# A nanobody against a VRR-NUC domain-containing protein

A phenylalanine on one of the target's helices offers a broad, nonpolar ring for a binder to settle around. The target is a VRR-NUC domain-containing protein from Gammaproteobacteria, and the binder is a nanobody. All structures and outcomes here come from computer prediction, not from experiment.

Target sequence: MNFKEYIERKVPFRPAISQVCTVALQAPIKVPRRIRKKIAGDRVETTIEVALKQFTASLFFESVDEALEWRSPLKAEPNYNRSSQKALLGDPTTRPKRFGSAIQPFWPRPSSLAPDLVVVEYRQEPFEIENVFAAVEIKFPGDWVKQTQINDYARLMRPKTGANREKIGREKVALLRVPEDCTGSETDNRRPPTSKGAKSRR

Starting nanobody: QVQLQESGGGLVQAGGSLRLSCAASGSISSIIMMGWYRQAPGKQRELVAVILSKRIFYADSVKGRFTISRDNAKNTVYLQMDSLRPEDTAVYYCNALGDGPLFQSYWGQGTQVTVSS

The predicted pose of the binder on its target:
Amino acid sequence: MNFKEYIERKVPFRPAISQVCTVALQAPIKVPRRIRKKIAGDRVETTIEVALKQFTASLFFESVDEALEWRSPLKAEPNYNRSSQKALLGDPTTRPKRFGSAIQPFWPRPSSLAPDLVVVEYRQEPFEIENVFAAVEIKFPGDWVKQTQINDYARLMRPKTGANREKIGREKVALLRVPEDCTGSETDNRRPPTSKGAKSRR
Amino acid sequence: QVQLQESGGGLVQAGGSLRLSCAASGSISSIIMMGWYRQAPGKQRELVAVILSKRIFYADSVKGRFTISRDNAKNTVYLQMDSLRPEDTAVYYCNALGDGPLFQSYWGQGTQVTVSS
Repeated sequence: MNFKEYIERKVPFRPAISQVCTVALQAPIKVPRRIRKKIAGDRVETTIEVALKQFTASLFFESVDEALEWRSPLKAEPNYNRSSQKALLGDPTTRPKRFGSAIQPFWPRPSSLAPDLVVVEYRQEPFEIENVFAAVEIKFPGDWVKQTQINDYARLMRPKTGANREKIGREKVALLRVPEDCTGSETDNRRPPTSKGAKSRR
Repeated sequence: QVQLQESGGGLVQAGGSLRLSCAASGSISSIIMMGWYRQAPGKQRELVAVILSKRIFYADSVKGRFTISRDNAKNTVYLQMDSLRPEDTAVYYCNALGDGPLFQSYWGQGTQVTVSS
């Protein structure tokens, strides 16, 4: 299975996701960051501008979710405990729980995971792993795909019991590359295509 | 369904200003985001600005020169374009994202903006 076919089968709502990712690519929130570097033997403090593309995408997905009274099928960086696999639920319970301000990036603890985007099956229900259709890793230009990260998401998404739990966990993980996997989104008003035989509930 | 009607395009000299308008009609209560994109000849369509609830995003190339705003009473979004440059020449498209089952994207027909040197 090539990446394009895999993503199309696993990531519904492609027009909306593609627009958010395009906004994040082309209009990222930028923050100043002080760095120290060595110039001609001297240590010099300077300020650079850092573009926060993933944070921008997450903020956008969260803004959509808020506009939908936290009943969007698209959950920005929901946090899960690695061991218990329980979601950290906000109020209402369809809202991802946050530990920082809306402006600052949320960084999960080593004991937890937060996929970039989660697509749920049932919008009216909490985003527990049983309600997760896909855990999506979003990669912007210059980002690196780590197999350990993909493996961690697959392990997170496993049912707690069952003979096929490892396979089910792996099948929930998707990779979306910006802009390469954002095809058909800006001109397509229809449901994203379901490629071959993979079945999703919505 | 949502219908989008753009207006306000035209020819302007560099350094000038234009104001684009986009009026939305139809199932407007389902709209969660509106914005402007542009496409120059031989280039891909690119973001200009979007407005979602209280959040506004601008492309770097227009930040500080363009201002997006919304009039909720008229269901209209505006793009105020100041300090126009020849590279702003493009067809400008209004866009709306709906909250329907498919999160459908709606586009206007486009309005030509031409900035002469």

Numbering runs sequentially along each chain rather than following an antibody scheme. The phenylalanine is target F60, surrounded by binder M33 from CDR1 and V50, L52 and F57 from CDR2. In CDR3, binder F103 lies against target F13, A16, P73 and L74. Each trial mutates the working design, the best one so far.

## Trial 1: F57W

F57W, in CDR2, is predicted to strengthen binding. Tryptophan keeps the old ring's contacts with target V23 and F60 but loses T56, while binder I32 shifts from target V64 to L68. The larger ring may cover this nonpolar patch better, though the contacts alone do not show why. The variant becomes the working design.

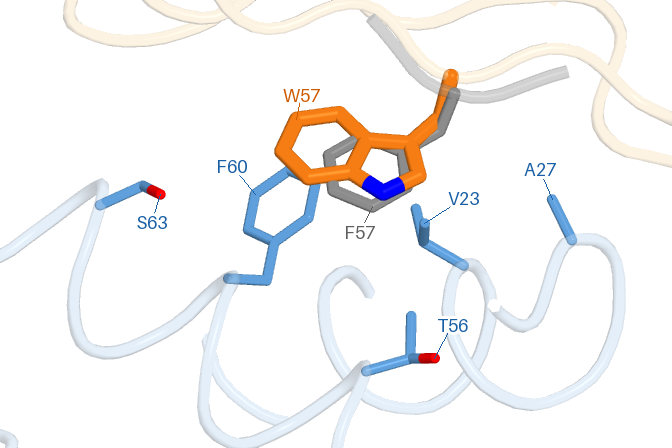
F57W near target V23, T56 and F60, with the old side chain in gray, the new one in orange and target residues in blue. Each close-up shows one of several predicted models, with close polar atoms joined by dashes; the description keeps to bonds found in a majority of the models.

## Trial 2: G100E/Q104S

With G100E/Q104S in CDR3, the nanobody scores above the working design. Glycine only grazed target R123, glutamine had no lasting contact, and neither replacement finds a steady partner. Binder L102, however, now reaches target F13 and P73, while binder P101 loses its backbone hydrogen bond to target R123. The benefit may come indirectly, through the loop's shape. Both mutations are carried forward.

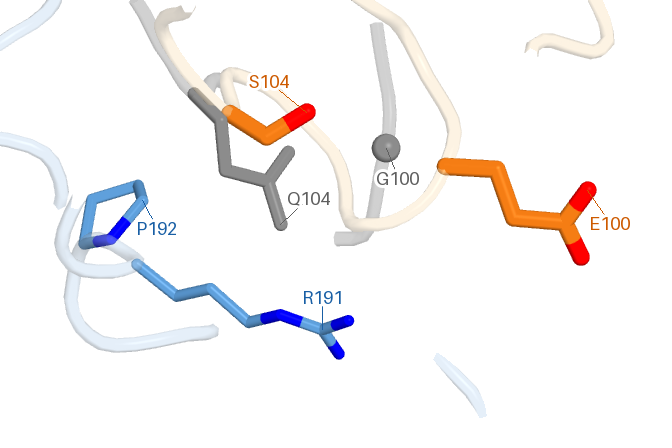
G100E/Q104S, shown with target R191 and P192.

## Trial 3: L52I/F103M

L52I/F103M leaves predicted binding about the same. In CDR2, isoleucine keeps target S63 and V64 and trades F60 for A67. In CDR3, methionine holds the phenylalanine's contacts with target F13, A16, V64, P73 and L74, missing only L68. A long, flexible, nonpolar side chain can apparently stand in for the ring. The working design is unchanged.

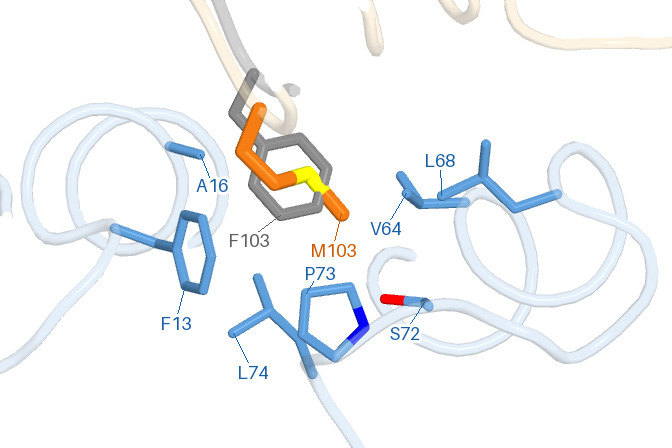
F103M among target F13, A16, V64, L68, P73 and L74.

## Trial 4: N95H/L102T

The CDR3 variant N95H/L102T scores far below the working design and is dropped. Asparagine had made a hydrogen bond to target Q19, and leucine had rested against target F13, P73 and R123. The variant cannot be placed reliably, so its contacts are unknown. A bulkier histidine might disturb the hydrogen bond, or a small, polar threonine might cover too little surface.

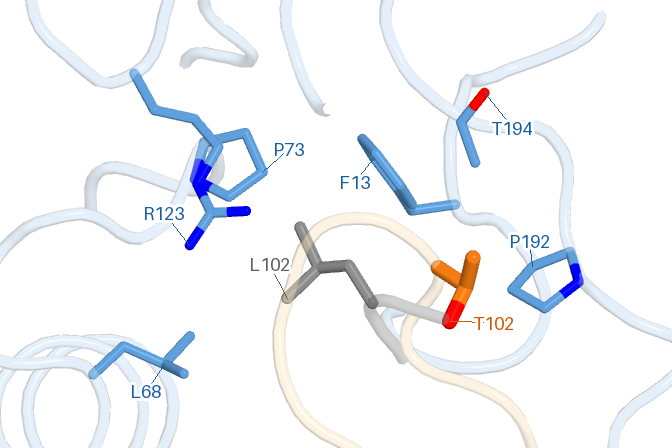
L102T near target F13, P73 and R123, with the variant laid onto the earlier design's pose.

## Trial 5: D99T/L102I

D99T/L102I, also in CDR3, scores level with the working design and is not kept. Threonine touches target L68 just as aspartate did, which suggests that this contact needs no charge. Isoleucine retains target F13, P73 and R123 and adds L68, as suits a side chain of leucine's size and character.

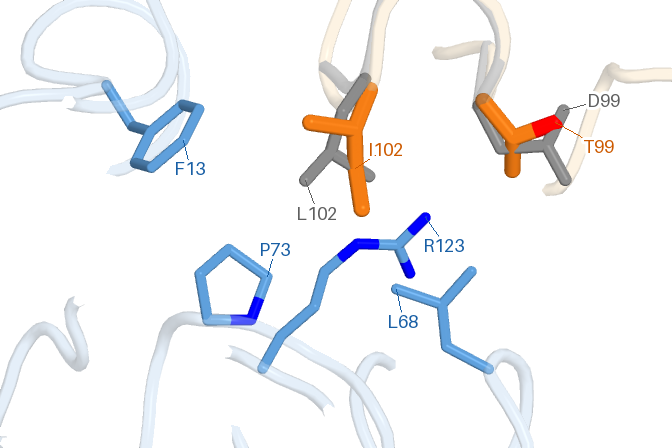
D99T/L102I beside target F13, L68, P73 and R123.

## Trial 6: L97I/F103T

L97I/F103T is expected to be a much weaker binder. Isoleucine sits more closely against target A16 and Q19 than leucine did. Threonine, though, keeps only target F13 from the broad patch the phenylalanine covered. Losing that nonpolar bulk from CDR3 is the likelier cause, although the two mutations are not tested apart. Both are discarded.

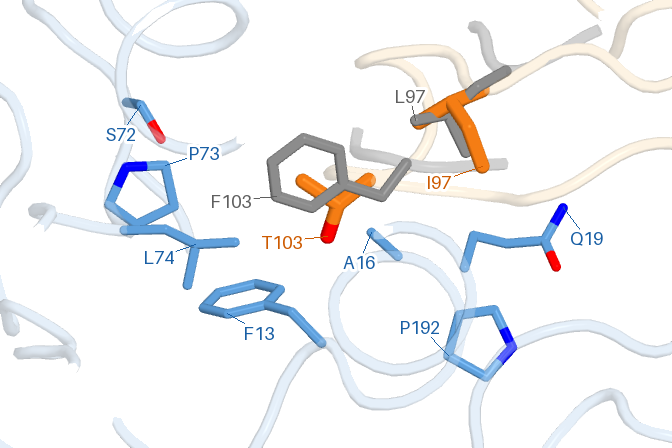
L97I/F103T with target F13, A16, Q19, P73 and L74.

## Trial 7: S105T

Predicted binding hardly moves with S105T. Both serine and threonine merely brush target Q19 from CDR3, so the extra methyl group seems to have little to do. Serine stays.

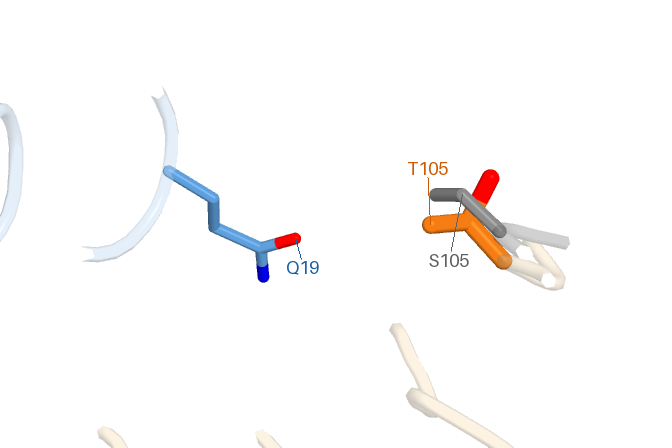
S105T next to target Q19.

## Trial 8: P101A/S104Y

P101A/S104Y is predicted to weaken binding. Neither original CDR3 residue had a steady contact, whereas alanine makes a backbone hydrogen bond to target R123 and tyrosine leans on target R190. Meanwhile, binder L102 leaves target F13 and P73, and binder Y37 loses a hydrogen bond to target Q19. The new contacts may cost more in loop packing than they return, and the pair is set aside.

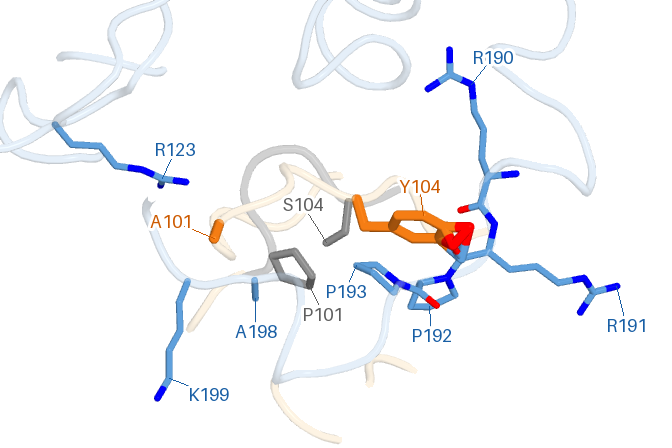
P101A/S104Y near target R123 and R190, with the old binder laid onto the new pose.

## Trial 9: P101E/L102D

Combining P101E/L102D in CDR3 gives a variant that scores below the working design. Glutamate gains a backbone hydrogen bond to target R123, but no salt bridge. Aspartate gives up leucine's packing and only skims target F13, N189 and R191. A carboxylate is probably a poor match for the nonpolar F13 and P73, and removing proline may also loosen the loop. Neither mutation is retained.

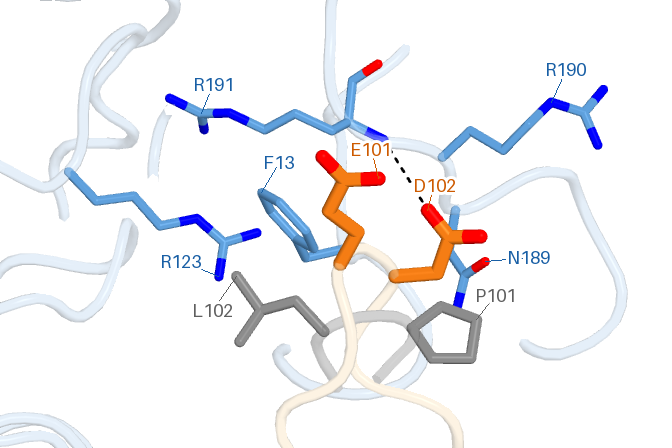
P101E/L102D near target F13, R123, N189 and R191, with the old binder laid onto the new pose.

## Trial 10: Y106W

Y106W makes no appreciable difference to predicted binding. Neither ring at this CDR3 position stays in contact with the target, which plausibly explains why size matters little. The working design keeps tyrosine.

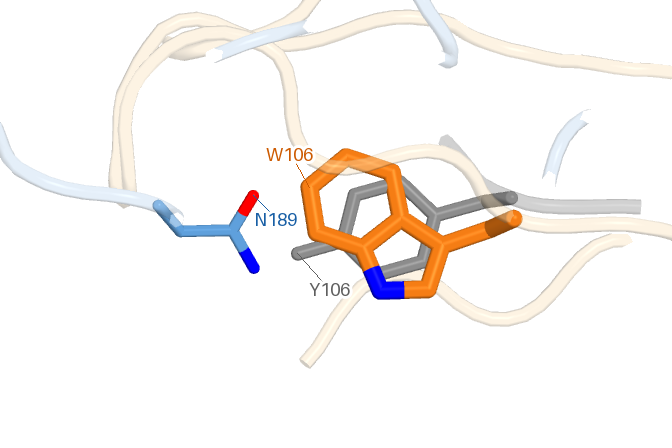
Y106W, shown with target N189.

## Trial 11: R55I/W57Q

The CDR2 variant R55I/W57Q is expected to be a stronger binder. Isoleucine gives up arginine's hydrogen bond to target S63, keeps L59 and adds F60. Glutamine still touches target F60 and forms a hydrogen bond to the backbone of target A27. It leaves target V23, which binder V50 now contacts.

The pair appears to suit the surface, with a hydrocarbon against nonpolar side chains and an amide against polar backbone. Their separate contributions are unknown, and both enter the working design.

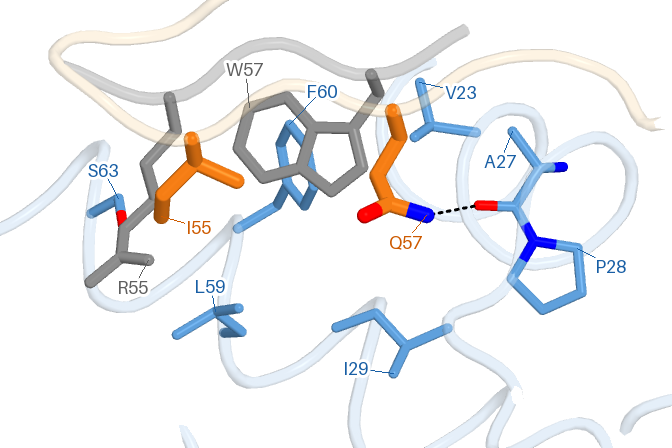
R55I/W57Q among target V23, A27, L59, F60 and S63.

## Trial 12: I55W/A59W

I55W/A59W, again in CDR2, scores below the working design and is not adopted. W55 meets the same target residues as isoleucine, L59 and F60. Binder W59 rests on target Q26, which alanine only grazed. The contacts do not explain the decline, though two large rings may be hard to accommodate.

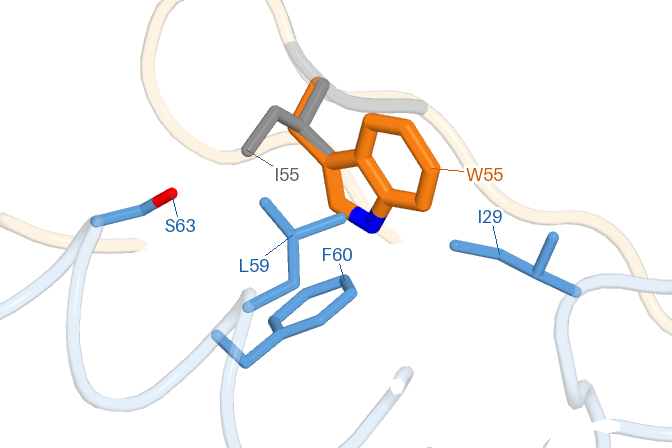
I55W near target I29, L59, F60 and S63.

## Trial 13: L52I/D99T

Pairing L52I/D99T leaves the nanobody's expected binding essentially unchanged. This time the CDR2 isoleucine preserves leucine's contacts with target F60, S63 and V64, and the CDR3 threonine again touches target L68. As in their earlier pairings, both mutations seem tolerated, but neither is carried forward.

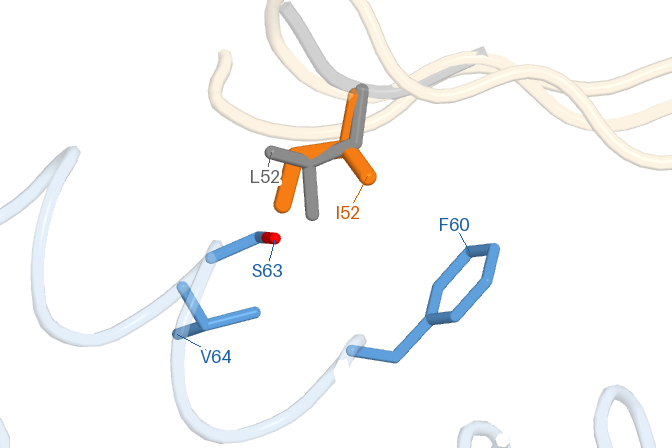
L52I against target F60, S63 and V64.

## Trial 14: I32R

I32R, in CDR1, is predicted to weaken binding. Isoleucine lay against target V64 and L68, whereas arginine reaches only A67. Binder F103 also loses target L68. A long, charged side chain probably fits this nonpolar helix face poorly, and isoleucine is retained.

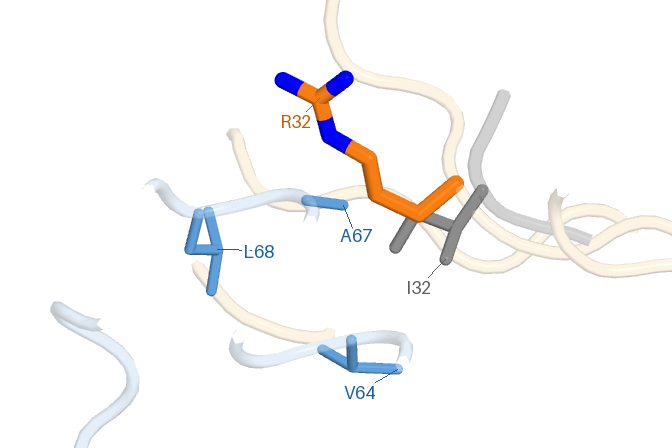
I32R beside target V64, A67 and L68.

## Trial 15: I32S/L52P

I32S/L52P scores far below the working design. Serine in CDR1 keeps target V64 but loses L68, and proline in CDR2 keeps target F60 but loses S63 and V64. A new salt bridge from binder K54 to target E66 does not make up the difference. Both mutations reduce coverage of the same helix, and proline may also distort the loop. The pair is dropped.

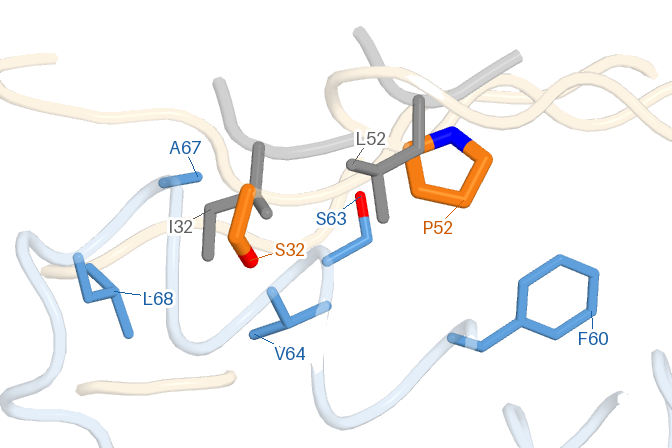
I32S/L52P along target F60, S63, V64, A67 and L68.

## The final design

The best design comes from trial 11 and scores far above the start, with a confidently predicted interface. It carries R55I/F57Q/G100E/Q104S.

Final nanobody: QVQLQESGGGLVQAGGSLRLSCAASGSISSIIMMGWYRQAPGKQRELVAVILSKIIQYADSVKGRFTISRDNAKNTVYLQMDSLRPEDTAVYYCNALGDEPLFSSYWGQGTQVTVSS

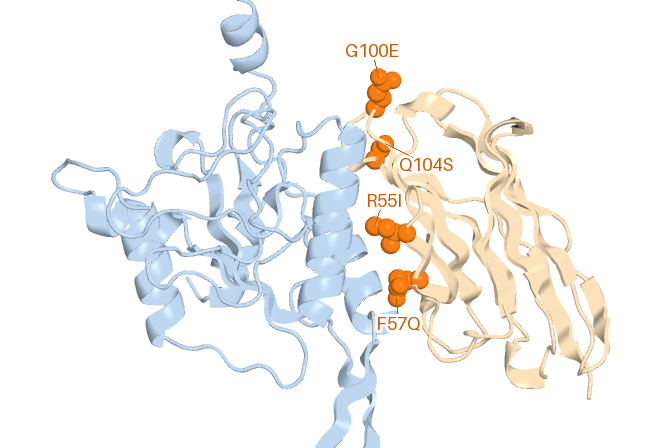
The final complex, with the target in pale blue, the binder in pale orange and side chains that differ from the start as orange spheres.

## What this target wants from a binder

The predictions favor nonpolar coverage of the target helix running from L59 to L68, supplied by binder I32, M33, V50, L52 and I55. Position 52 accepts leucine or isoleucine, and I55 does well alongside a polar Q57 that reaches the backbone of target A27.

Over target F13 and P73, they favor leucine or isoleucine at binder position 102 and a large nonpolar residue, phenylalanine or methionine, at 103. Binder E100 and S104 appear to help indirectly as a pair.

Polar contacts persist from binder N95 to target Q19, from the backbone of binder L47 to target Q26, and from binder D60 to target K30, though none is tested alone.

The predictions argue against arginine at binder position 32. Less certainly, because the mutations came in pairs, they disfavor small polar residues at 32, 102 or 103, proline at 52, histidine at 95, tryptophans at both 55 and 59, and replacing P101. New contacts at the edge of the site do not appear to repay lost nonpolar packing at its center.